Editing a minibinder against a DUF4259 domain protein

The target is a DUF4259 domain-containing protein from Streptomycetaceae.

Target sequence: MGTWGTGPFDSDLAADFVDGLEGLTHQQVIDVLGRAFQRVTDSGEGVDGGDGAEAIAAGALVASTLPDSPIVIDPDDGPRKPLPTLPASLRASARLALHRVLQGGSEMATGWVDSADADQWRQEVRQILQPLETPTDH

Starting binder sequence: SNLPAKIKAIDKKGNIYTGILELVDDKRILLTLSDKDEIIKYVHRNPKKAMAMKPGDKRPSIFFDGKKSIALKITLL

The two are predicted to dock like this:
């Protein structure tokens, strides 16, 4: 189990997470996304690389649902059907989880051979965060 | 695709591995690394990015083995 790049869907765990959304009810999708964020925010001193990878994938999915979001999910990487409408509380949870993944004690933050790849990974996570931090009026 | 192909991998400590990257089937790839007398194998899904590699291309990879992880920079030869 591993990753082939710095992107939010480049890991086997991210791919498995997205596949696991298939066939779920609206509320089950919301619950699965929320649990992915909660595992990261509840981790305490360290974030497991697998939990981080799932939270980043979940965050990209949430960000992609926001109006005028610059986050576009490649059809090959994302769910086959459009995501349901997501509650605002999930956006807040995603924001907190992705901030945690970027901090020290996160396996994905320190798991790169080259600093250039670590920087690219951070940049991609911050791109996902940007629409999550912007106020949304629906 | 350019698979199967020889690869070179470097870890965070600067250790150098040689190996082979190959398709197992249309959905999985196998990375086989040699370090002296030790052979290490990793199986991945989602082969698209590995299949798109050309000679000289490099990709960062992090492998999780339940309790351990290994970070590599992999060069297709």
């Amino acid at each position: 189990m591993g990753t082939w790049g710095t992107g939010p869907f480049d890991s086997d765990l991210a791919a498995d997470f997205v596949d696991g959304l298939e066939g779920l009810t609206h509320q089950q999708v919301i619950d699965v996304l929320g649990r992915a964020f909660q595992r990261v925010t509840d981790s305490g001193e360290g974030v497991d690389g697998g939990d981080g990878a799932e939270a980043i994938a979940a965050g990209a999915l949430v960000a992609s649902t926001l109006p005028d979001s610059p986050i576009v999910i490649d059809p090959d990487d994302g769910p086959r059907k459009p995501l349901p409408t997501l509650p605002a509380s999930l956006r807040a949870s995603a924001r907190l989880a992705l901030h945690r993944v970027l901090q020290g004690g996160s396996e994905m933050a320190t798991g790169w051979v080259d600093s250039a790849d670590a920087d690219q990974w951070r940049q991609e996570v911050r791109q996902i965060l940007q629409p999550l931090e912007t106020p949304t009026d629906h | 695709s350019n698979l199967p192909a020889k690869i070179k991998a470097i870890d965070k400590k600067g250790n150098i591995y040689t190996g082979i990257l190959e398709l197992v089937d249309d959905k999985r790839i196998l990375l086989t690394l040699s370090d002296k007398d030790e052979i290490i194998k990793y199986v991945h899904r989602n082969p698209k990015k590995a299949m798109a590699m050309k000679p000289g291309d490099k990709r960062p990879s992090i492998f999780f083995d339940g309790k351990k992880s290994i970070a590599l920079k992999i060069t297709l030869l």

Every structure and outcome here is a computed prediction, and none comes from an experiment.

1. Changing Arg45 to Asp, on the binder's fourth strand, is predicted to be damaging. Arginine rests against target Asp12 and Ala15 and forms salt bridges with Asp16 and Asp19. The variant cannot be placed reliably, probably because this acidic helix repels aspartate. The starting design remains the parent sequence.

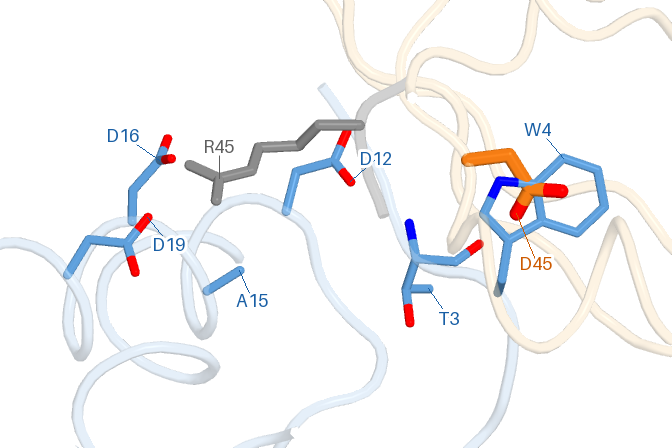
Arg45 to Asp, overlaid on the earlier pose near target Asp12, Asp16 and Asp19, with the old side chain gray, the new one orange and target residues blue. Each close-up shows one of several predicted models, with close polar atoms joined by dashes; the discussion ignores those that don't recur across predictions.

2. Ala50 to Val, in the binder's helix, scores above the parent sequence. Alanine makes no lasting contact, whereas valine reaches target Trp4. Covering that ring with a larger nonpolar group seems to outweigh the contacts lost by binder Ile29 and Lys49. Val50 is carried forward.

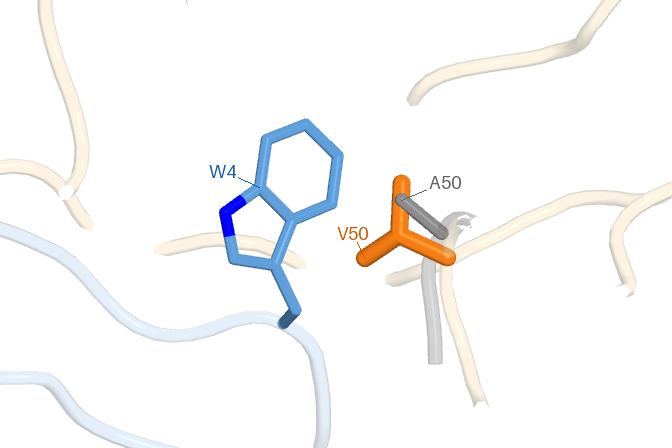
Ala50 to Val beside target Trp4.

3. Val50 to Ile is predicted to be neutral. Both branched side chains lie against target Trp4. Neither the extra carbon nor a new hydrogen bond from binder Asn46 to target Asp77 brings an evident gain, and valine stays.

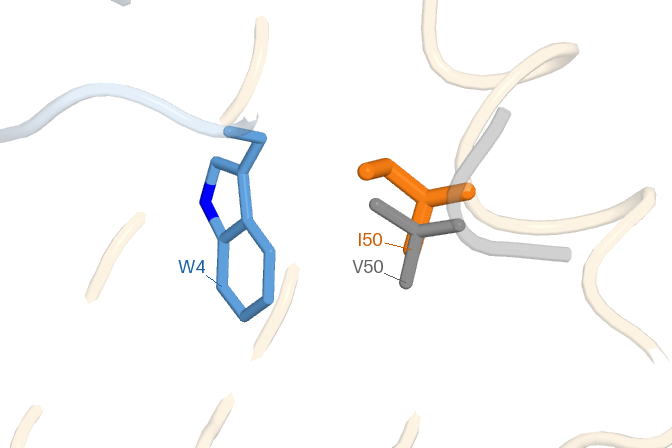
Val50 to Ile beside target Trp4.

4. On the fifth strand, Ser61 to Val is predicted to be tolerated. It trades a hydrogen bond to the backbone of target Thr3 for nonpolar contact with Trp4. Around that ring, binder Ile29 returns and Ile74 drops away. These exchanges may cancel out, and serine is retained.

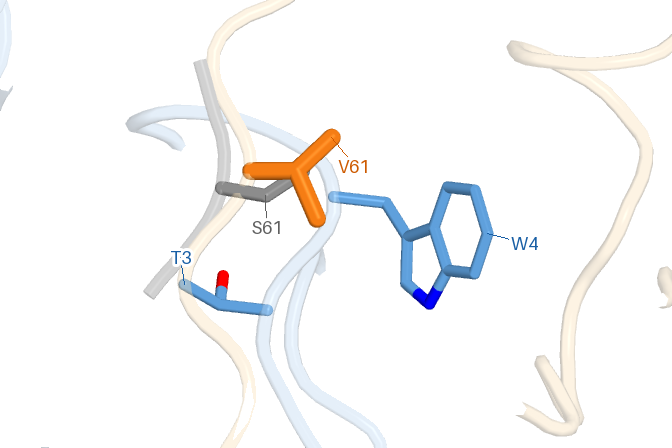
Ser61 to Val with target Thr3 and Trp4.

5. The loop edit Pro47 to Asn is predicted to be beneficial. Proline has no stable contact, but asparagine settles against target Trp4, and binder Lys49 again lies against target Asp10. Removing proline's backbone constraint may let the loop fit more closely. Asn47 joins the parent sequence.

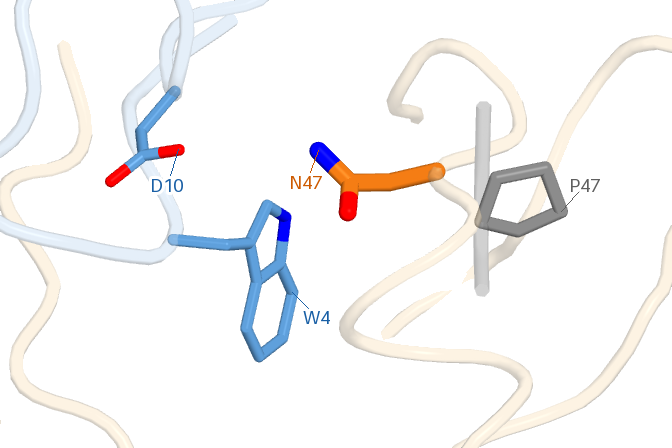
Pro47 to Asn with target Trp4 and Asp10.

6. Ile74 to Glu, on the sixth strand, scores far below the parent sequence. Isoleucine touches target Trp4, while the variant has no dependable binding arrangement. Burying a carboxylate in these nonpolar surroundings is probably costly, and could also disturb the binder's fold. The edit is dropped.

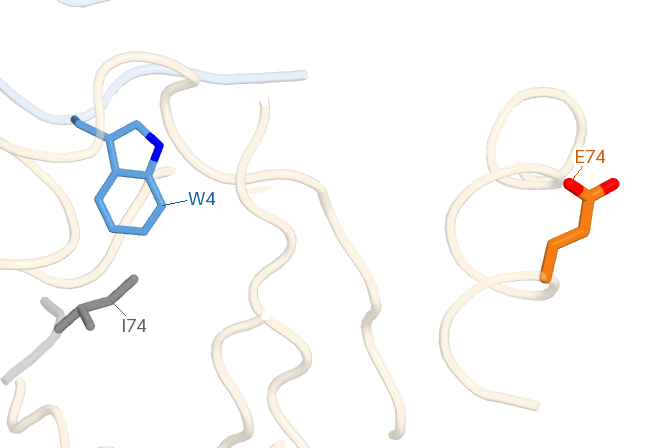
Ile74 to Glu, overlaid on the earlier pose beside target Trp4.

7. Asn47 to Thr is predicted to be deleterious. Like the original proline, threonine fails to keep contact with target Trp4. This suggests that asparagine contributes through its own shape and reach, beyond simply replacing proline, and it stays.

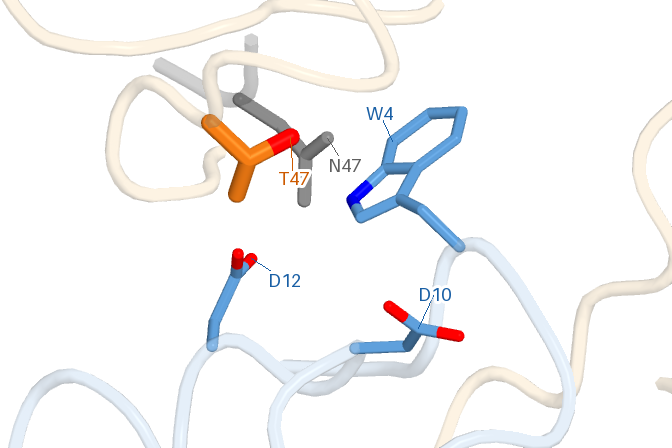
Asn47 to Thr with target Trp4, Asp10 and Asp12.

8. Together, Ile40 to Phe and Ser69 to Asp are predicted to be neutral. Neither residue at position 40, on the fourth strand, engages the target. On the sixth strand, Ser69 only grazes target Glu107, and aspartate puts a like charge nearby. The pair shows no net penalty, perhaps because this edge is exposed to water. Neither edit is kept.

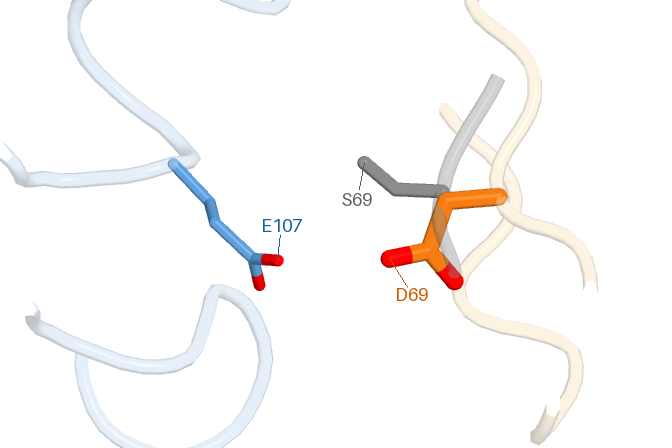
Ser69 to Asp near target Glu107.

9. Phe64 to Thr, on the fifth strand, scores below the parent sequence. The backbone hydrogen bond with target Met1 survives, but threonine touches only Met1, whereas the ring reaches Gly2, Leu13 and Gly49. Binder Ala71 also leaves target Trp112. Reduced surface coverage may contribute, and phenylalanine remains.

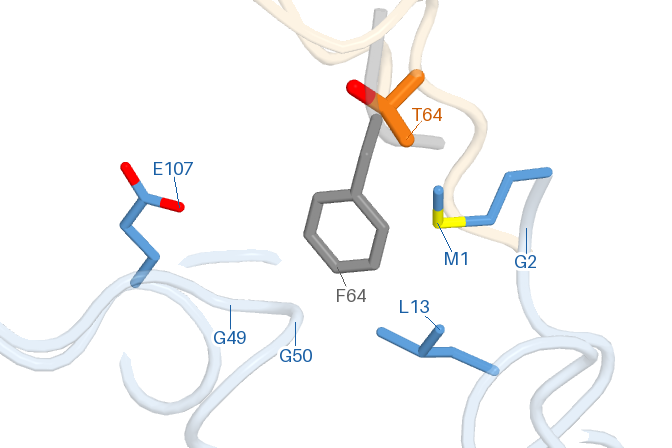
Phe64 to Thr with target Met1, Gly2, Leu13 and Gly49.

10. Pro60 to Asn, also on the fifth strand, is predicted to be severely damaging. Proline fits against target Gly5, Trp112 and Asp117. Asparagine preserves the backbone hydrogen bond with Gly5 and adds a bond to Asp117, but no longer fits snugly against Gly5. Binder Phe63 also loses target Trp4. Proline's rigid, nonpolar ring seems worth more than the added bond, and it is retained.

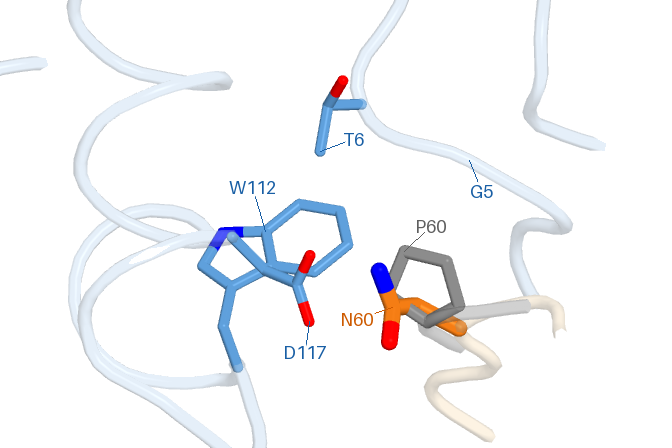
Pro60 to Asn with target Gly5, Trp112 and Asp117.

11. The variant combining Glu38 to Ser and Arg59 to Lys scores far below the parent sequence. Glu38, on the fourth strand, has no regular target partner. Arg59, on the fifth, lies along target Trp4 and hydrogen-bonds to its backbone. No reliable complex emerges for the variant. Losing arginine's flat guanidinium group is a plausible cause, but the edits are not tested separately. Both are discarded.

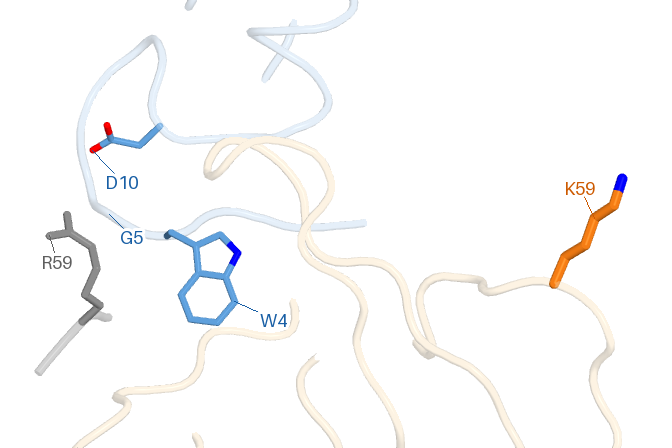
Arg59 to Lys, overlaid on the earlier pose near target Trp4, Gly5 and Asp10.

12. Val50 to Ser is predicted to be deleterious. Serine still touches target Trp4, but binder Arg59 loses its hydrogen bond to that residue's backbone, and new contacts elsewhere do not compensate. Taken with alanine and isoleucine, this suggests the position favors some nonpolar bulk. Valine stays.

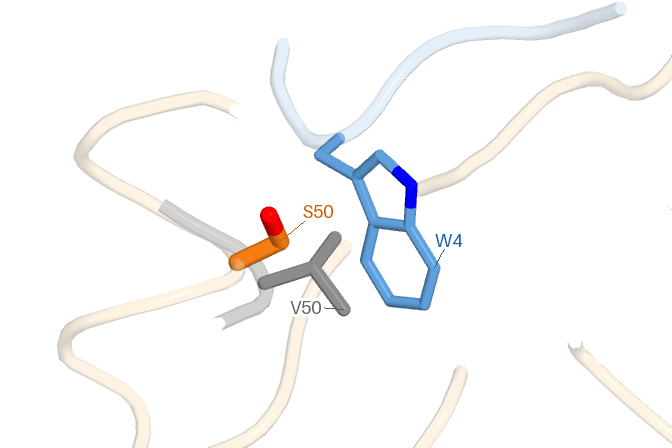
Val50 to Ser beside target Trp4.

13. Ser61 to Trp with Lys73 to His is predicted to be damaging. Tryptophan gives up the hydrogen bond to target Thr3 and meets Trp4, which loses contact with binder Leu21 and Arg59. On the sixth strand, histidine touches target Val113 and Asp114 but lacks lysine's salt bridges to Asp114 and Asp117. Crowding, lost charge or both could be responsible, and neither edit is kept.

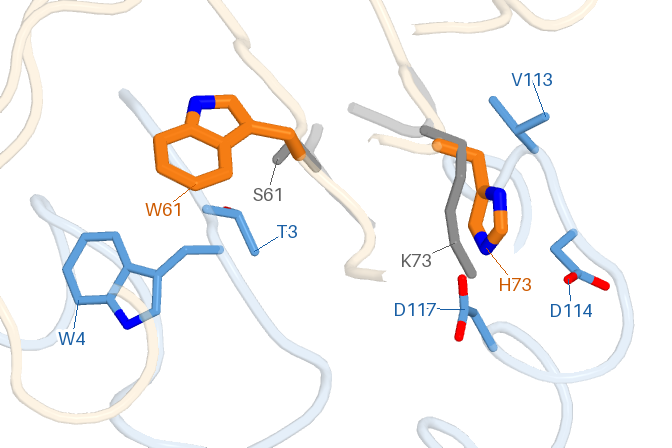
Ser61 to Trp and Lys73 to His with target Thr3, Trp4, Val113, Asp114 and Asp117.

14. The fifth-strand pair Ile62 to Gln and Phe64 to Gln is predicted to be tolerated. Gln62 keeps isoleucine's contacts with target Thr3, Gly111 and Trp112 and adds a hydrogen bond to the Gly111 backbone. Gln64 holds the backbone bond with Met1 but loses Gly2, Leu13 and Gly49, just as threonine does. Those losses alone therefore do not decide the outcome: Gln62 may compensate, or glutamine may suit position 64 better than threonine. The parent sequence is unchanged.

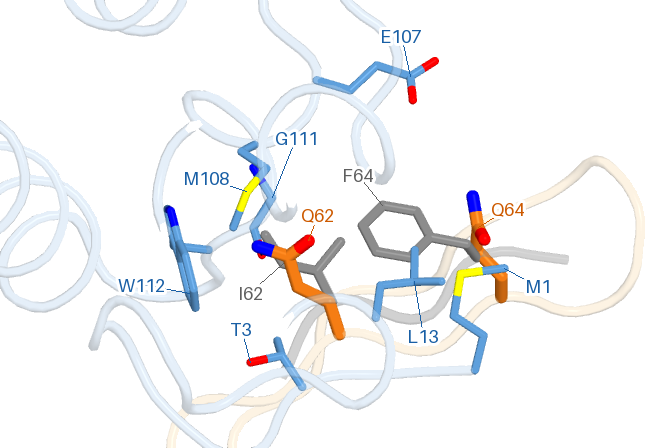
Ile62 to Gln and Phe64 to Gln with target Met1, Thr3, Leu13, Gly111 and Trp112.

15. Phe63 to Ile and Ala71 to Pro are together predicted to be advantageous. On the fifth strand, position 63 leaves target Trp4 and only brushes Met1 and Gly2. On the sixth, proline keeps alanine's contacts with target Gly111 and Trp112. Binder Val43 gains a backbone hydrogen bond with target Met1, and Ser61 now touches Trp4 while Arg59 stops lying against it. The target's N-terminal segment may be better seated, though neither edit can be credited alone. Both are carried forward.

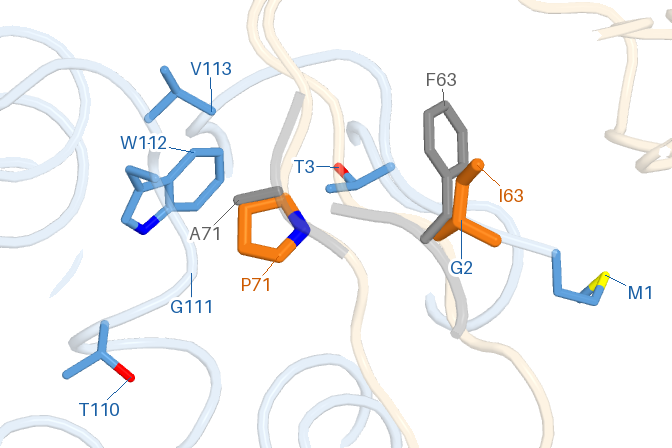
Phe63 to Ile and Ala71 to Pro with target Met1, Gly2, Gly111 and Trp112.

16. Lys73 to Thr scores below the parent sequence. A hydrogen bond to target Asp114 replaces the salt bridges to Asp114 and Asp117 and the contact with Val113. Binder Val43 and Phe64 also lose their backbone bonds with target Met1. A short, uncharged side chain appears ill suited to this acidic patch, so lysine stays.

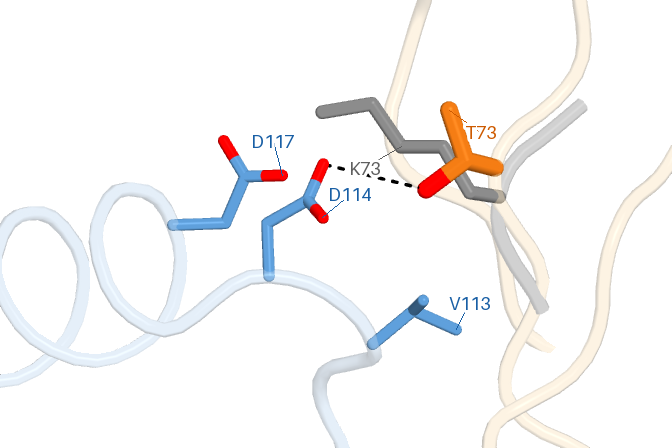
Lys73 to Thr with target Val113, Asp114 and Asp117.

17. Combining Pro60 to Ser with Lys73 to Arg is predicted to be strongly deleterious. Arginine preserves lysine's contacts, salt bridges included. Serine hydrogen-bonds to target Asp117 but loses both the close fit and the backbone bond with Gly5. Given the result for asparagine, removing proline is the likelier cause, although this variant does not isolate it. Neither edit is kept.

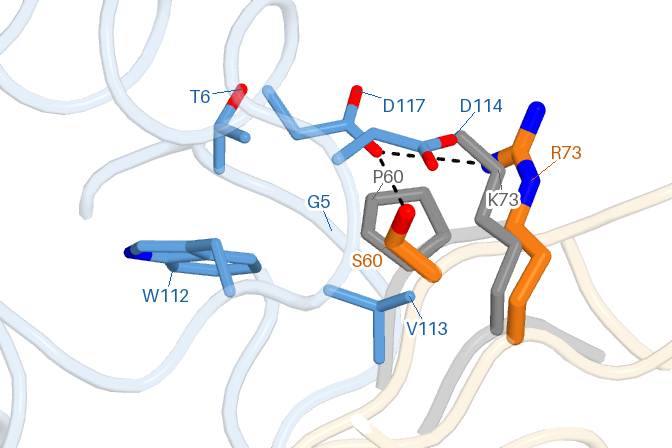
Pro60 to Ser and Lys73 to Arg with target Gly5, Trp112, Asp114 and Asp117.

The best design is variant 15, carrying Pro47 to Asn, Ala50 to Val, Phe63 to Ile and Ala71 to Pro. It scores far above the starting design, and its interface is predicted with confidence.

Final binder sequence: SNLPAKIKAIDKKGNIYTGILELVDDKRILLTLSDKDEIIKYVHRNNKKVMAMKPGDKRPSIIFDGKKSIPLKITLL

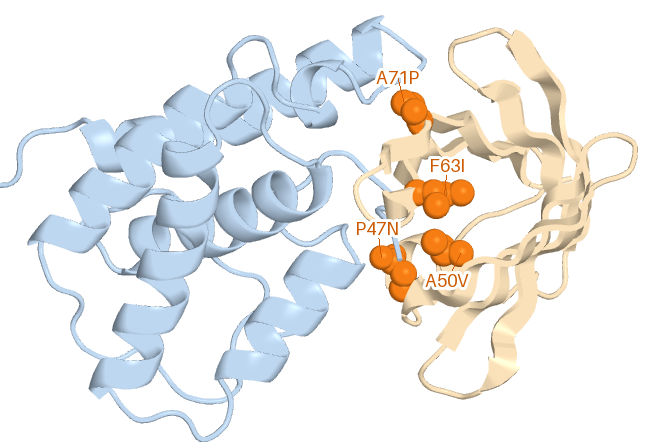
The final complex, with the target pale blue, the binder pale orange and side chains that differ from the start as orange spheres.

The predictions favor a binder that encloses target Trp4 and pairs with the backbone around it. Binder Leu21, His44, Asn47, Val50, Ser61 and Ile74 surround the ring, and Arg59 bonds to its backbone. Position 50 does best with valine or isoleucine, position 47 with asparagine, and position 74 with isoleucine rather than glutamate. Binder Val43, Pro60, Ile62 and Phe64 supply backbone hydrogen bonds to target Met1, Thr3 and Gly5. Binder Lys12, Pro60, Ile62 and Pro71 cover target Trp112, with proline strongly favored at 60 and the Ile63 and Pro71 combination favored as a pair.

Around this center, the predictions favor long, positively charged side chains: binder Arg45 facing target Asp16 and Asp19, and Lys73 facing Asp114 and Asp117. Binder Lys48 and Lys49 also form salt bridges, though neither is tested. The changes to avoid are acids at 45 or 74, small polar residues at 50, 60 or 73, and threonine at 47 or 64. An added hydrogen bond is not, by itself, enough to improve predicted binding.